Scientist: The target is the molybdopterin synthase sulfur carrier subunit from Pseudomonadota: MARVILTRSFADLYAKGQVEHDVPGLRVRHLVRVLDERFPGIGRYLEDGVAVAIDGVMHQNAFLEEVGLNSEVCFMPAIEGG

The starting nanobody is: EVQLVESGGGLVQPGGSLTLSCAASGSRVSIDANAWYRQAPGKKRELVAGILDKLFAAYMDSVKGRFTISRDNAKNSVYLQMNSLRAEDTAVYYCAAKGVYPNGKSWTYWGQGTLVTVSS

Folding the sequences together gives this model.
């Protein structure tokens, strides 16, 4: 399972304060779907307006990127905005 | 309101090292993420490194292994240690901070930038 990391504020607002999640999936988009099932409505915030890091590497177009069985996936708020 | 001030830029030889600092001041709001961006002349601003809290750091592929982002919460500061510098690392480096208000709206603040020049 991938280890998904959310920001503290994002976890408090949308994931009941849980920052770290063990999530099954072969691609980032699968991780987003599972999290949205667990926390309805979170998916749209994870699909847009975020930067995604997989195993410490930032990905610009991460939604389709593959994740390893034990990958660490960080959803970072998009800092380029506004 | 958060104010970010970068420092530590300068001229350095290829292969050299430089430490950038970003001090945050102003309102005492929680910062969810810090990042360093850079912009070379005629190029788009690009994300170099980001950090969630002080534990979860990530890097653009071309700097991973050479750059290290860190955060000191006691000093309310973020650092970028740059090692093995190359000419293509020449850019203005910007510190950024992002958080979320209690109502769910996000905020972003940028520093003014600090110039790093890597040249013989």
């Amino acid at each position: 399972m991938a280890r998904v990391i959310l920001t503290r504020s994002f976890a408090d607002l949308y994931a009941k304060g849980q920052v770290e999640h063990d999530v099954p999936g072969l691609r980032v988009r699968h991780l987003v779907r599972v999290l949205d099932e667990r926390f309805p409505g979170i998916g749209r915030y994870l699909e847009d307006g975020v930067a995604v890091a997989i195993d410490g590497v930032m990905h610009q177009n991460a939604f389709l990127e593959e994740v390893g069985l034990n990958s660490e996936v960080c959803f970072m708020p998009a800092i380029e905005g506004g | 309101e958060v104010q970010l001030v970068e420092s530590g830029g300068g001229l350095v030889q290829p292969g050299g090292s430089l430490t950038l600092s970003c001090a945050a001041s102003g309102s005492r709001v929680s910062i969810d993420a810090n990042a360093w961006y850079r912009q070379a002349p005629g190029k788009k601003r690009e994300l170099v490194a980001g950090i969630l809290d002080k534990l979860f750091a990530a890097y653009m592929d071309s700097v991973k292994g050479r750059f290290t982002i860190s955060r000191d919460n006691a000093k309310n500061s973020v650092y970028l240690q740059m090692n093995s510098l190359r000419a293509e690392d020449t850019a203005v480096y910007y510190c950024a901070a992002k958080g979320v208000y209690p109502n769910g709206k996000s905020w972003t603040y940028w520093g003014q930038g600090t110039l790093v020049t890597v040249s013989s």

Colleague: All structures and effects on binding here are computed predictions, not measurements.

Scientist: Numbering each chain sequentially, the first candidate has D32->N and N34->R in the binder's CDR1. D32 rests against target T7 and S9, hydrogen-bonding to S9's side chain and backbone, while N34 grazes target I79. What happens?

Colleague: It ranks worse than the start, with no reliable placement on the target. Losing the negative charge or adding a bulky positive one could be responsible.

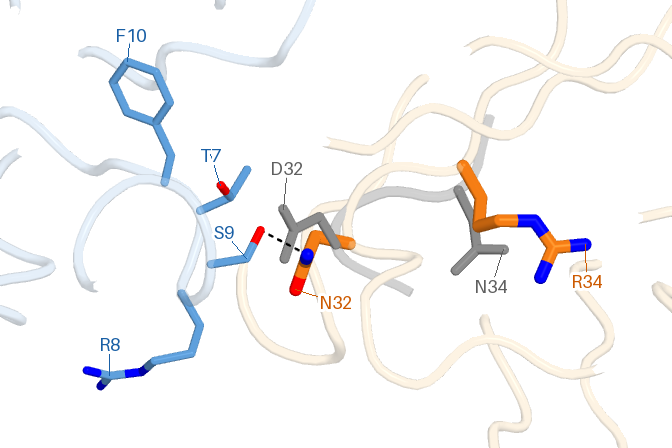
D32->N and N34->R near target T7 to F10, with old side chains gray, new ones orange and target residues blue. Each close-up shows one of several predicted models, with close polar atoms joined by dashes; the text follows the consensus of the predictions, so the two can differ.

Scientist: What about D32->E alone, lengthening the acid that bonds to target S9?

Colleague: Predicted binding is about unchanged, so the start stays. E32 still touches target T7 and bonds to S9, suggesting that either acid can serve here.

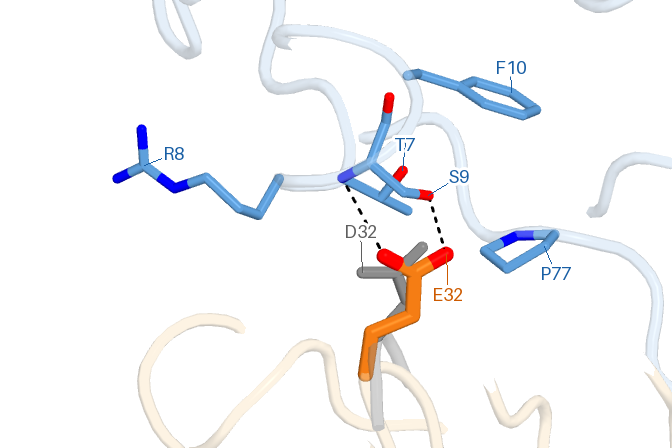
D32->E beside target T7, R8, S9 and F10.

Scientist: Next come A58->V in CDR2 and V100->S in CDR3. Binder A58 lies against target G56 and M58, and V100 against target S9 and L13.

Colleague: The pair ranks about level and isn't kept. In a shifted pose, V58 also reaches target A53, C74 and M76, and S100 makes a backbone hydrogen bond to target S9. Binder T108 loses target I79, so gains and losses may cancel.

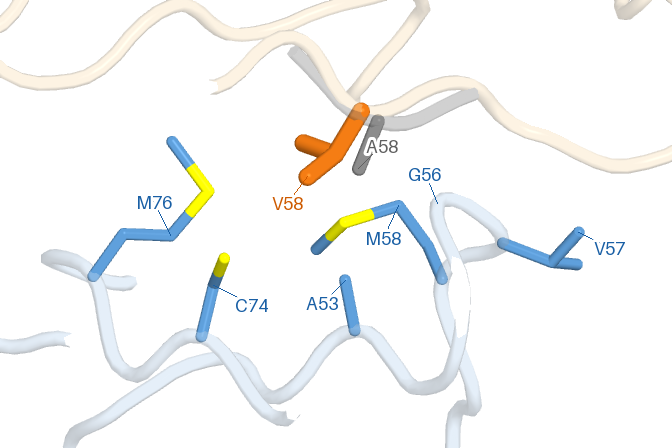
A58->V among target A53, G56, M58, C74 and M76.

Scientist: And Y59->D? That CDR2 tyrosine pairs its backbone with the backbone of target G56 and M58.

Colleague: Predicted binding is greatly reduced, and no dependable pose emerges. Aspartate could make the same backbone bonds, so I suspect its charge, perhaps repelled by nearby target D55.

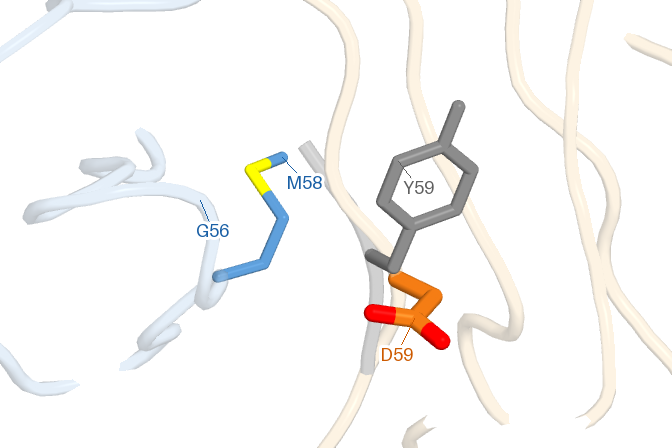
Y59->D beside target G56 and M58.

Scientist: How does I51->T fare? This CDR2 isoleucine only brushes target M76.

Colleague: It comes out behind in the prediction, with its placement uncertain. So faint a contact doesn't explain that. Possibly the isoleucine supports the binder's own fold better than a small polar residue does.

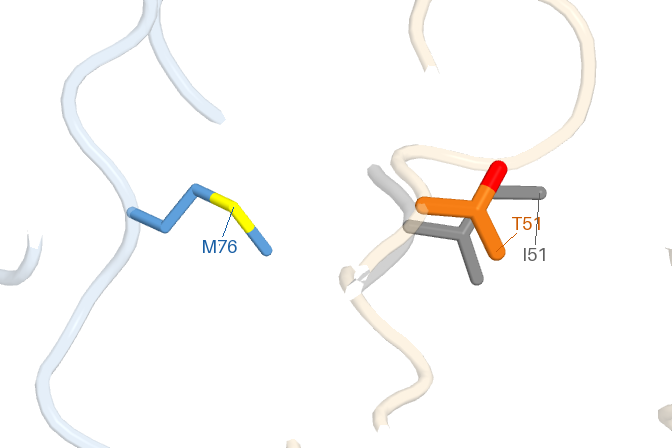
I51->T near target M76.

Scientist: What does D32->Y do, putting an aromatic ring where the acid meets target T7 and S9?

Colleague: That is expected to be a much weaker binder, and it has no convincing pose. The ring probably cannot fit where a compact carboxylate accepts hydrogen bonds.

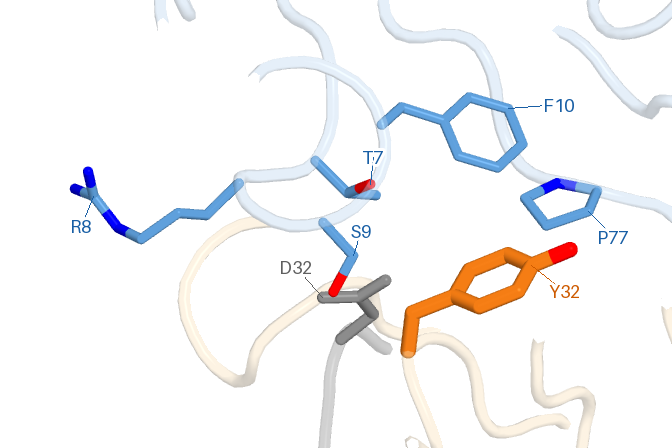
D32->Y near target T7, S9, F10 and P77.

Scientist: Take A57->I with K98->F. A57 in CDR2 skims target G56. K98 in CDR3 lies along target P77, A78 and I79 and bonds to A78's backbone.

Colleague: Together they are predicted to diminish binding, leaving no trustworthy contacts to read. Phenylalanine cannot donate lysine's side-chain hydrogen bond, but crowding from the isoleucine could also contribute.

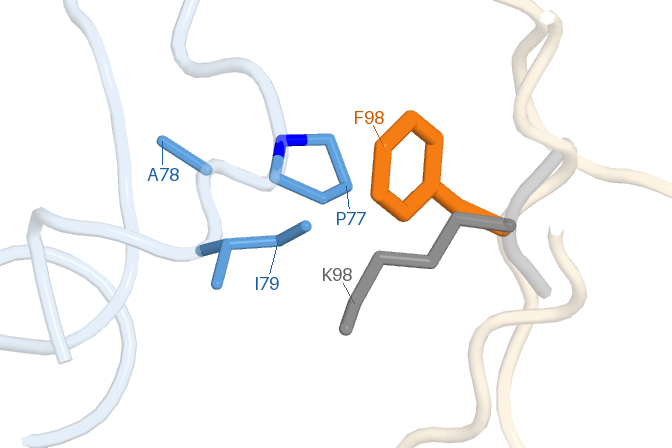
K98->F beside target P77, A78 and I79.

Scientist: And Y101->S, where the CDR3 tyrosine just reaches target L13?

Colleague: It ranks about the same. S101 makes no lasting target contact, so the ring seems to contribute little in this design.

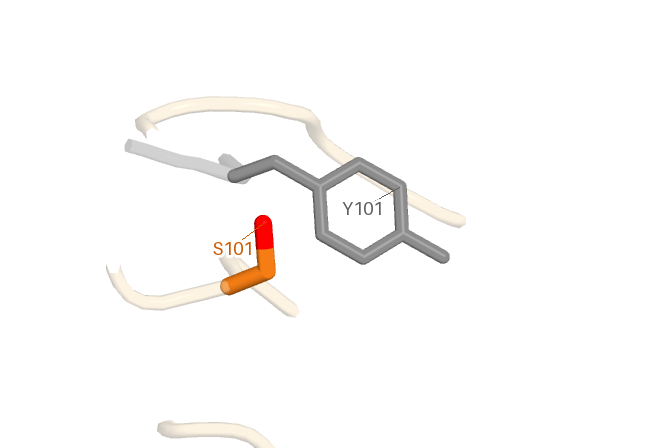
Y101->S, with the old binder overlaid on the new pose and no target residue near enough to draw.

Scientist: What if Y59->P changes the residue whose backbone pairs with target G56 and M58?

Colleague: Predicted binding holds about steady. P59 keeps the bond to target M58 but loses the one to G56, as expected without an amide hydrogen. New contacts, including binder L55 with target I5, may compensate. The tyrosine ring appears dispensable.

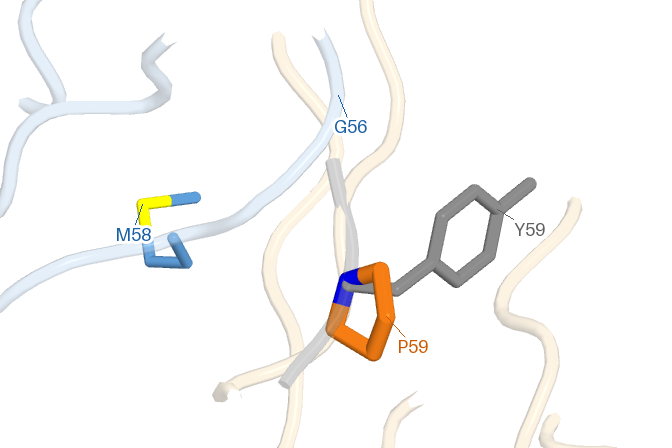
Y59->P beside target G56 and M58.

Scientist: Now D32->Q and N34->T, replacing the acid bonded to target S9 and the asparagine at the edge of target I79.

Colleague: This candidate ranks worse and finds no clear pose. Again an amide replaces the acid, hinting that charge matters, though both amide candidates also change binder position 34.

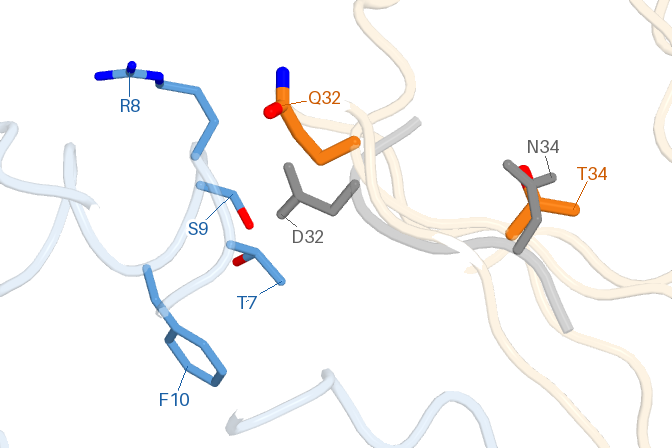
D32->Q and N34->T near target T7 to F10.

Scientist: What about N34->M alone, at that glancing contact with target I79?

Colleague: Predicted binding is essentially unchanged, and M34 has no persistent target contact. The asparagine seems unnecessary, although that doesn't show arginine or threonine to be harmless.

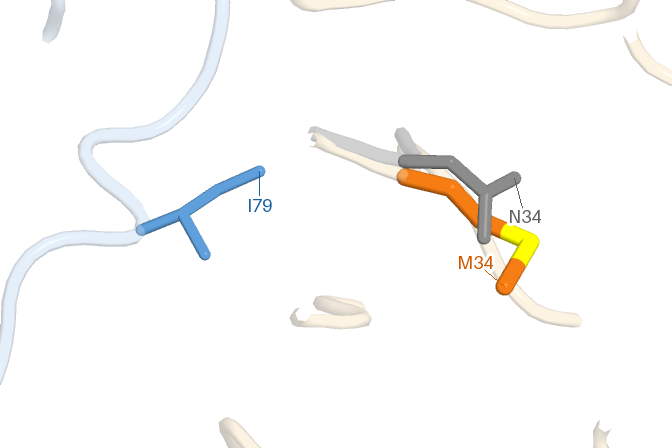
N34->M near target I79.

Scientist: Then A58->Y, enlarging the alanine that sits against target G56 and M58?

Colleague: It comes out behind in the prediction, without a settled pose, so the start is still the best design so far. This spot probably has room for valine but not for a large ring.

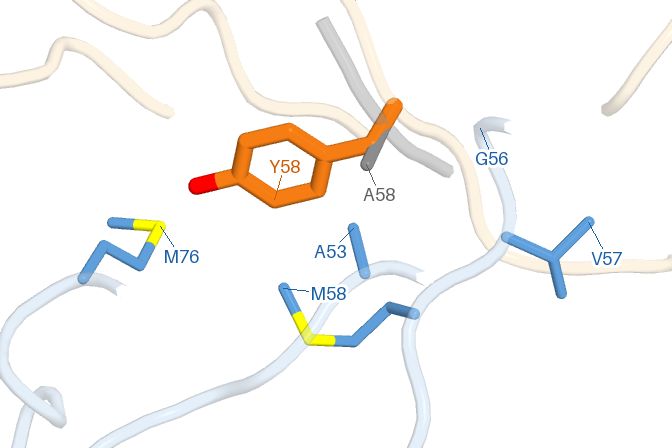
A58->Y among target A53, G56, V57, M58 and M76.

Scientist: How about G104->I? That CDR3 glycine makes only marginal contact with target L13 and Y14.

Colleague: It is predicted to boost binding and becomes the best design so far. I104 settles against target F10 as the pose shifts. Binder D32 gains target R8 and K98 bonds to target S9, while T108 leaves target I79. Covering the hydrophobic F10 plausibly helps, as may a stiffer loop.

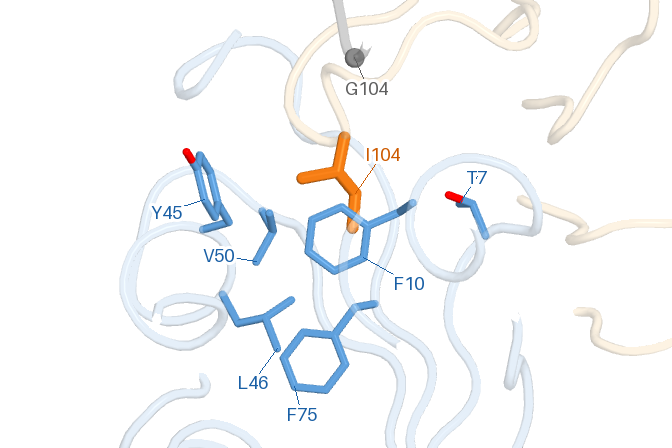
G104->I near target F10, Y45, V50 and F75, with the old binder overlaid on the new pose.

Scientist: With I104 carried forward, consider D32->T and Y59->H. D32 now touches target T7, R8 and S9, bonding to S9, and Y59 still pairs with target G56 and M58.

Colleague: Predicted binding is reduced. H59 preserves the backbone pairing, but T32 touches only target R8, and both it and binder K98 lack the bonds to S9. That points toward the threonine, though neither mutation is tested alone.

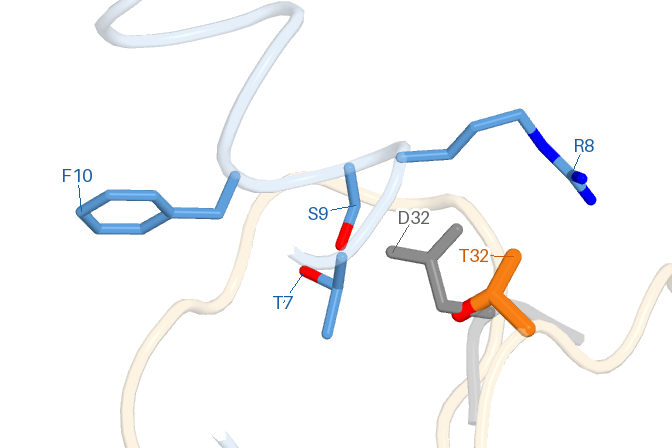
D32->T beside target T7, R8, S9 and F10.

Scientist: And D32->Y in this background, replacing the same contacts with target T7 to S9?

Colleague: It ranks far worse, again with no credible pose. The change in CDR3 apparently makes this polar site no more welcoming to a ring.

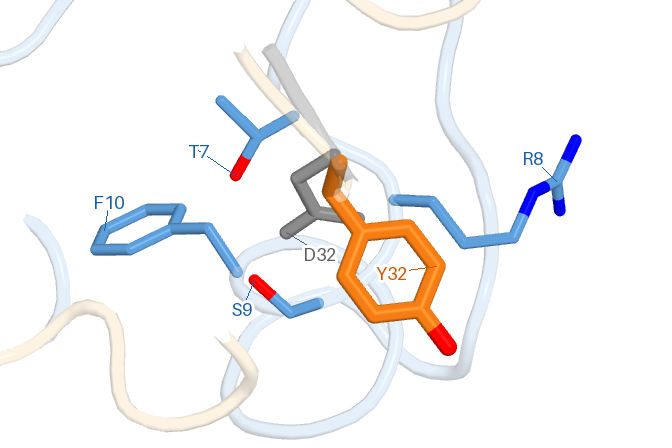
D32->Y beside target T7, R8, S9 and F10.

Scientist: What does F56->Y do? This CDR2 ring currently leans on target I5 and E72.

Colleague: It comes out about even in the prediction and isn't kept. Y56 retains target I5 and hydrogen-bonds to target E20, but drops E72. The new bond may only repay the cost of displacing water.

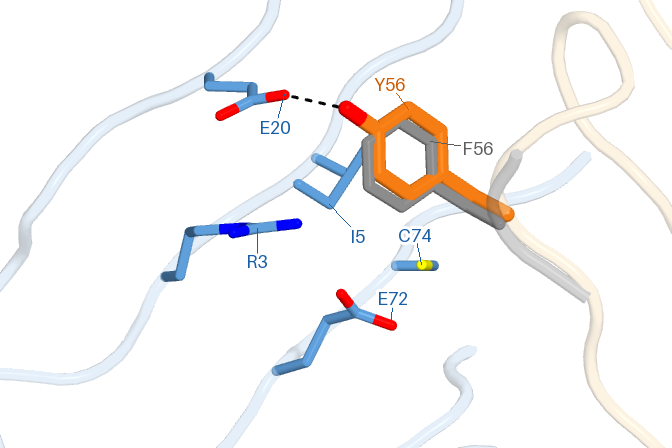
F56->Y near target I5, E20, E72 and C74.

Scientist: How does D32->E fare alongside I104, where the aspartate meets target T7 and R8 and bonds to S9?

Colleague: Predicted binding is improved, making this the best design so far. E32 keeps the S9 bonds. Elsewhere, binder L47, A58 and M60 gain target Q60, A53 and M58 respectively, while L52 loses target M76. The same mutation is neutral in the starting design, so the longer reach may suit the shifted pose.

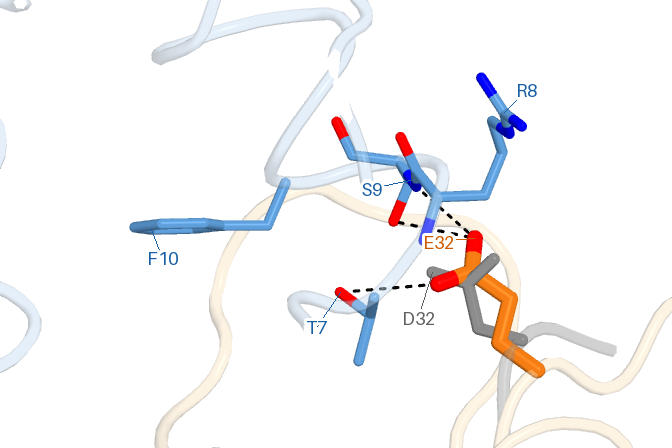
D32->E beside target T7, R8, S9 and F10.

Scientist: Keeping E32 and I104, what about A33->Y with P102->W? A33 in CDR1 has no consistent target contact, and P102 in CDR3 rests on target L13.

Colleague: This is expected to be a much stronger binder, and both mutations are kept. The pose moves again. Y33 lies against target M76, P77 and I79, while W102 bonds to target T7 and nestles against T7, F10, V50 and P77. Binder K98 gives up target T7 and S9 for I79. The rings probably bury a broad hydrophobic surface, but their separate shares are unknown.

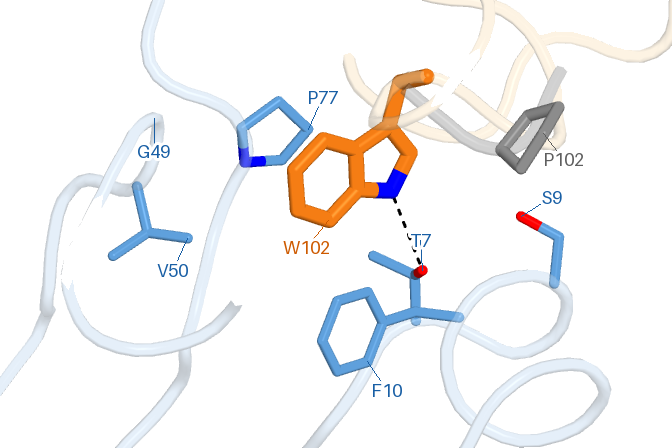
P102->W among target T7, F10, V50 and P77, with the old binder overlaid on the new pose.

Scientist: Which design ranks best overall?

Colleague: The one carrying D32->E, A33->Y, P102->W and G104->I. It ranks far better than the start, with a confidently predicted interface: EVQLVESGGGLVQPGGSLTLSCAASGSRVSIEYNAWYRQAPGKKRELVAGILDKLFAAYMDSVKGRFTISRDNAKNSVYLQMNSLRAEDTAVYYCAAKGVYWNIKSWTYWGQGTLVTVSS

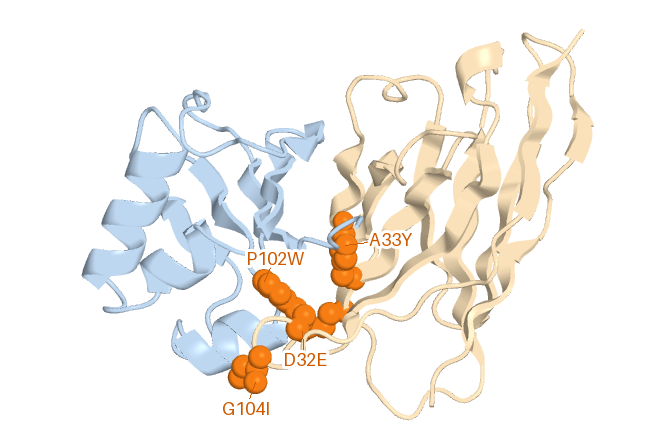
The final complex, with the target pale blue, the binder pale orange and side chains that differ from the start as orange spheres.

Scientist: So what does this target want from a binder?

Colleague: The predictions favor an acid at binder position 32, preferably glutamate once I104 is present. In the final model it bonds to target T7 and S9 and to the backbone of R8 and S9, at the start of a helix, where negative charge is generally welcome.

They also favor aromatic residues at binder positions 33 and 102 together, covering target F10, V50, M76, P77 and I79, and a hydrophobic residue at 104, which ends up against target L13. Binder Y37, K98, T108 and W110 surround target I79. In CDR2, phenylalanine or tyrosine at 56 covers target I5, a small residue fits at 58, and the backbone at 59 pairs with target G56 and M58.

The predictions disfavor tyrosine at binder position 32 or 58, aspartate at 59 and threonine at 51. Other neutral replacements at 32, and A57->I with K98->F, also look unfavorable, though that evidence comes only from paired mutations.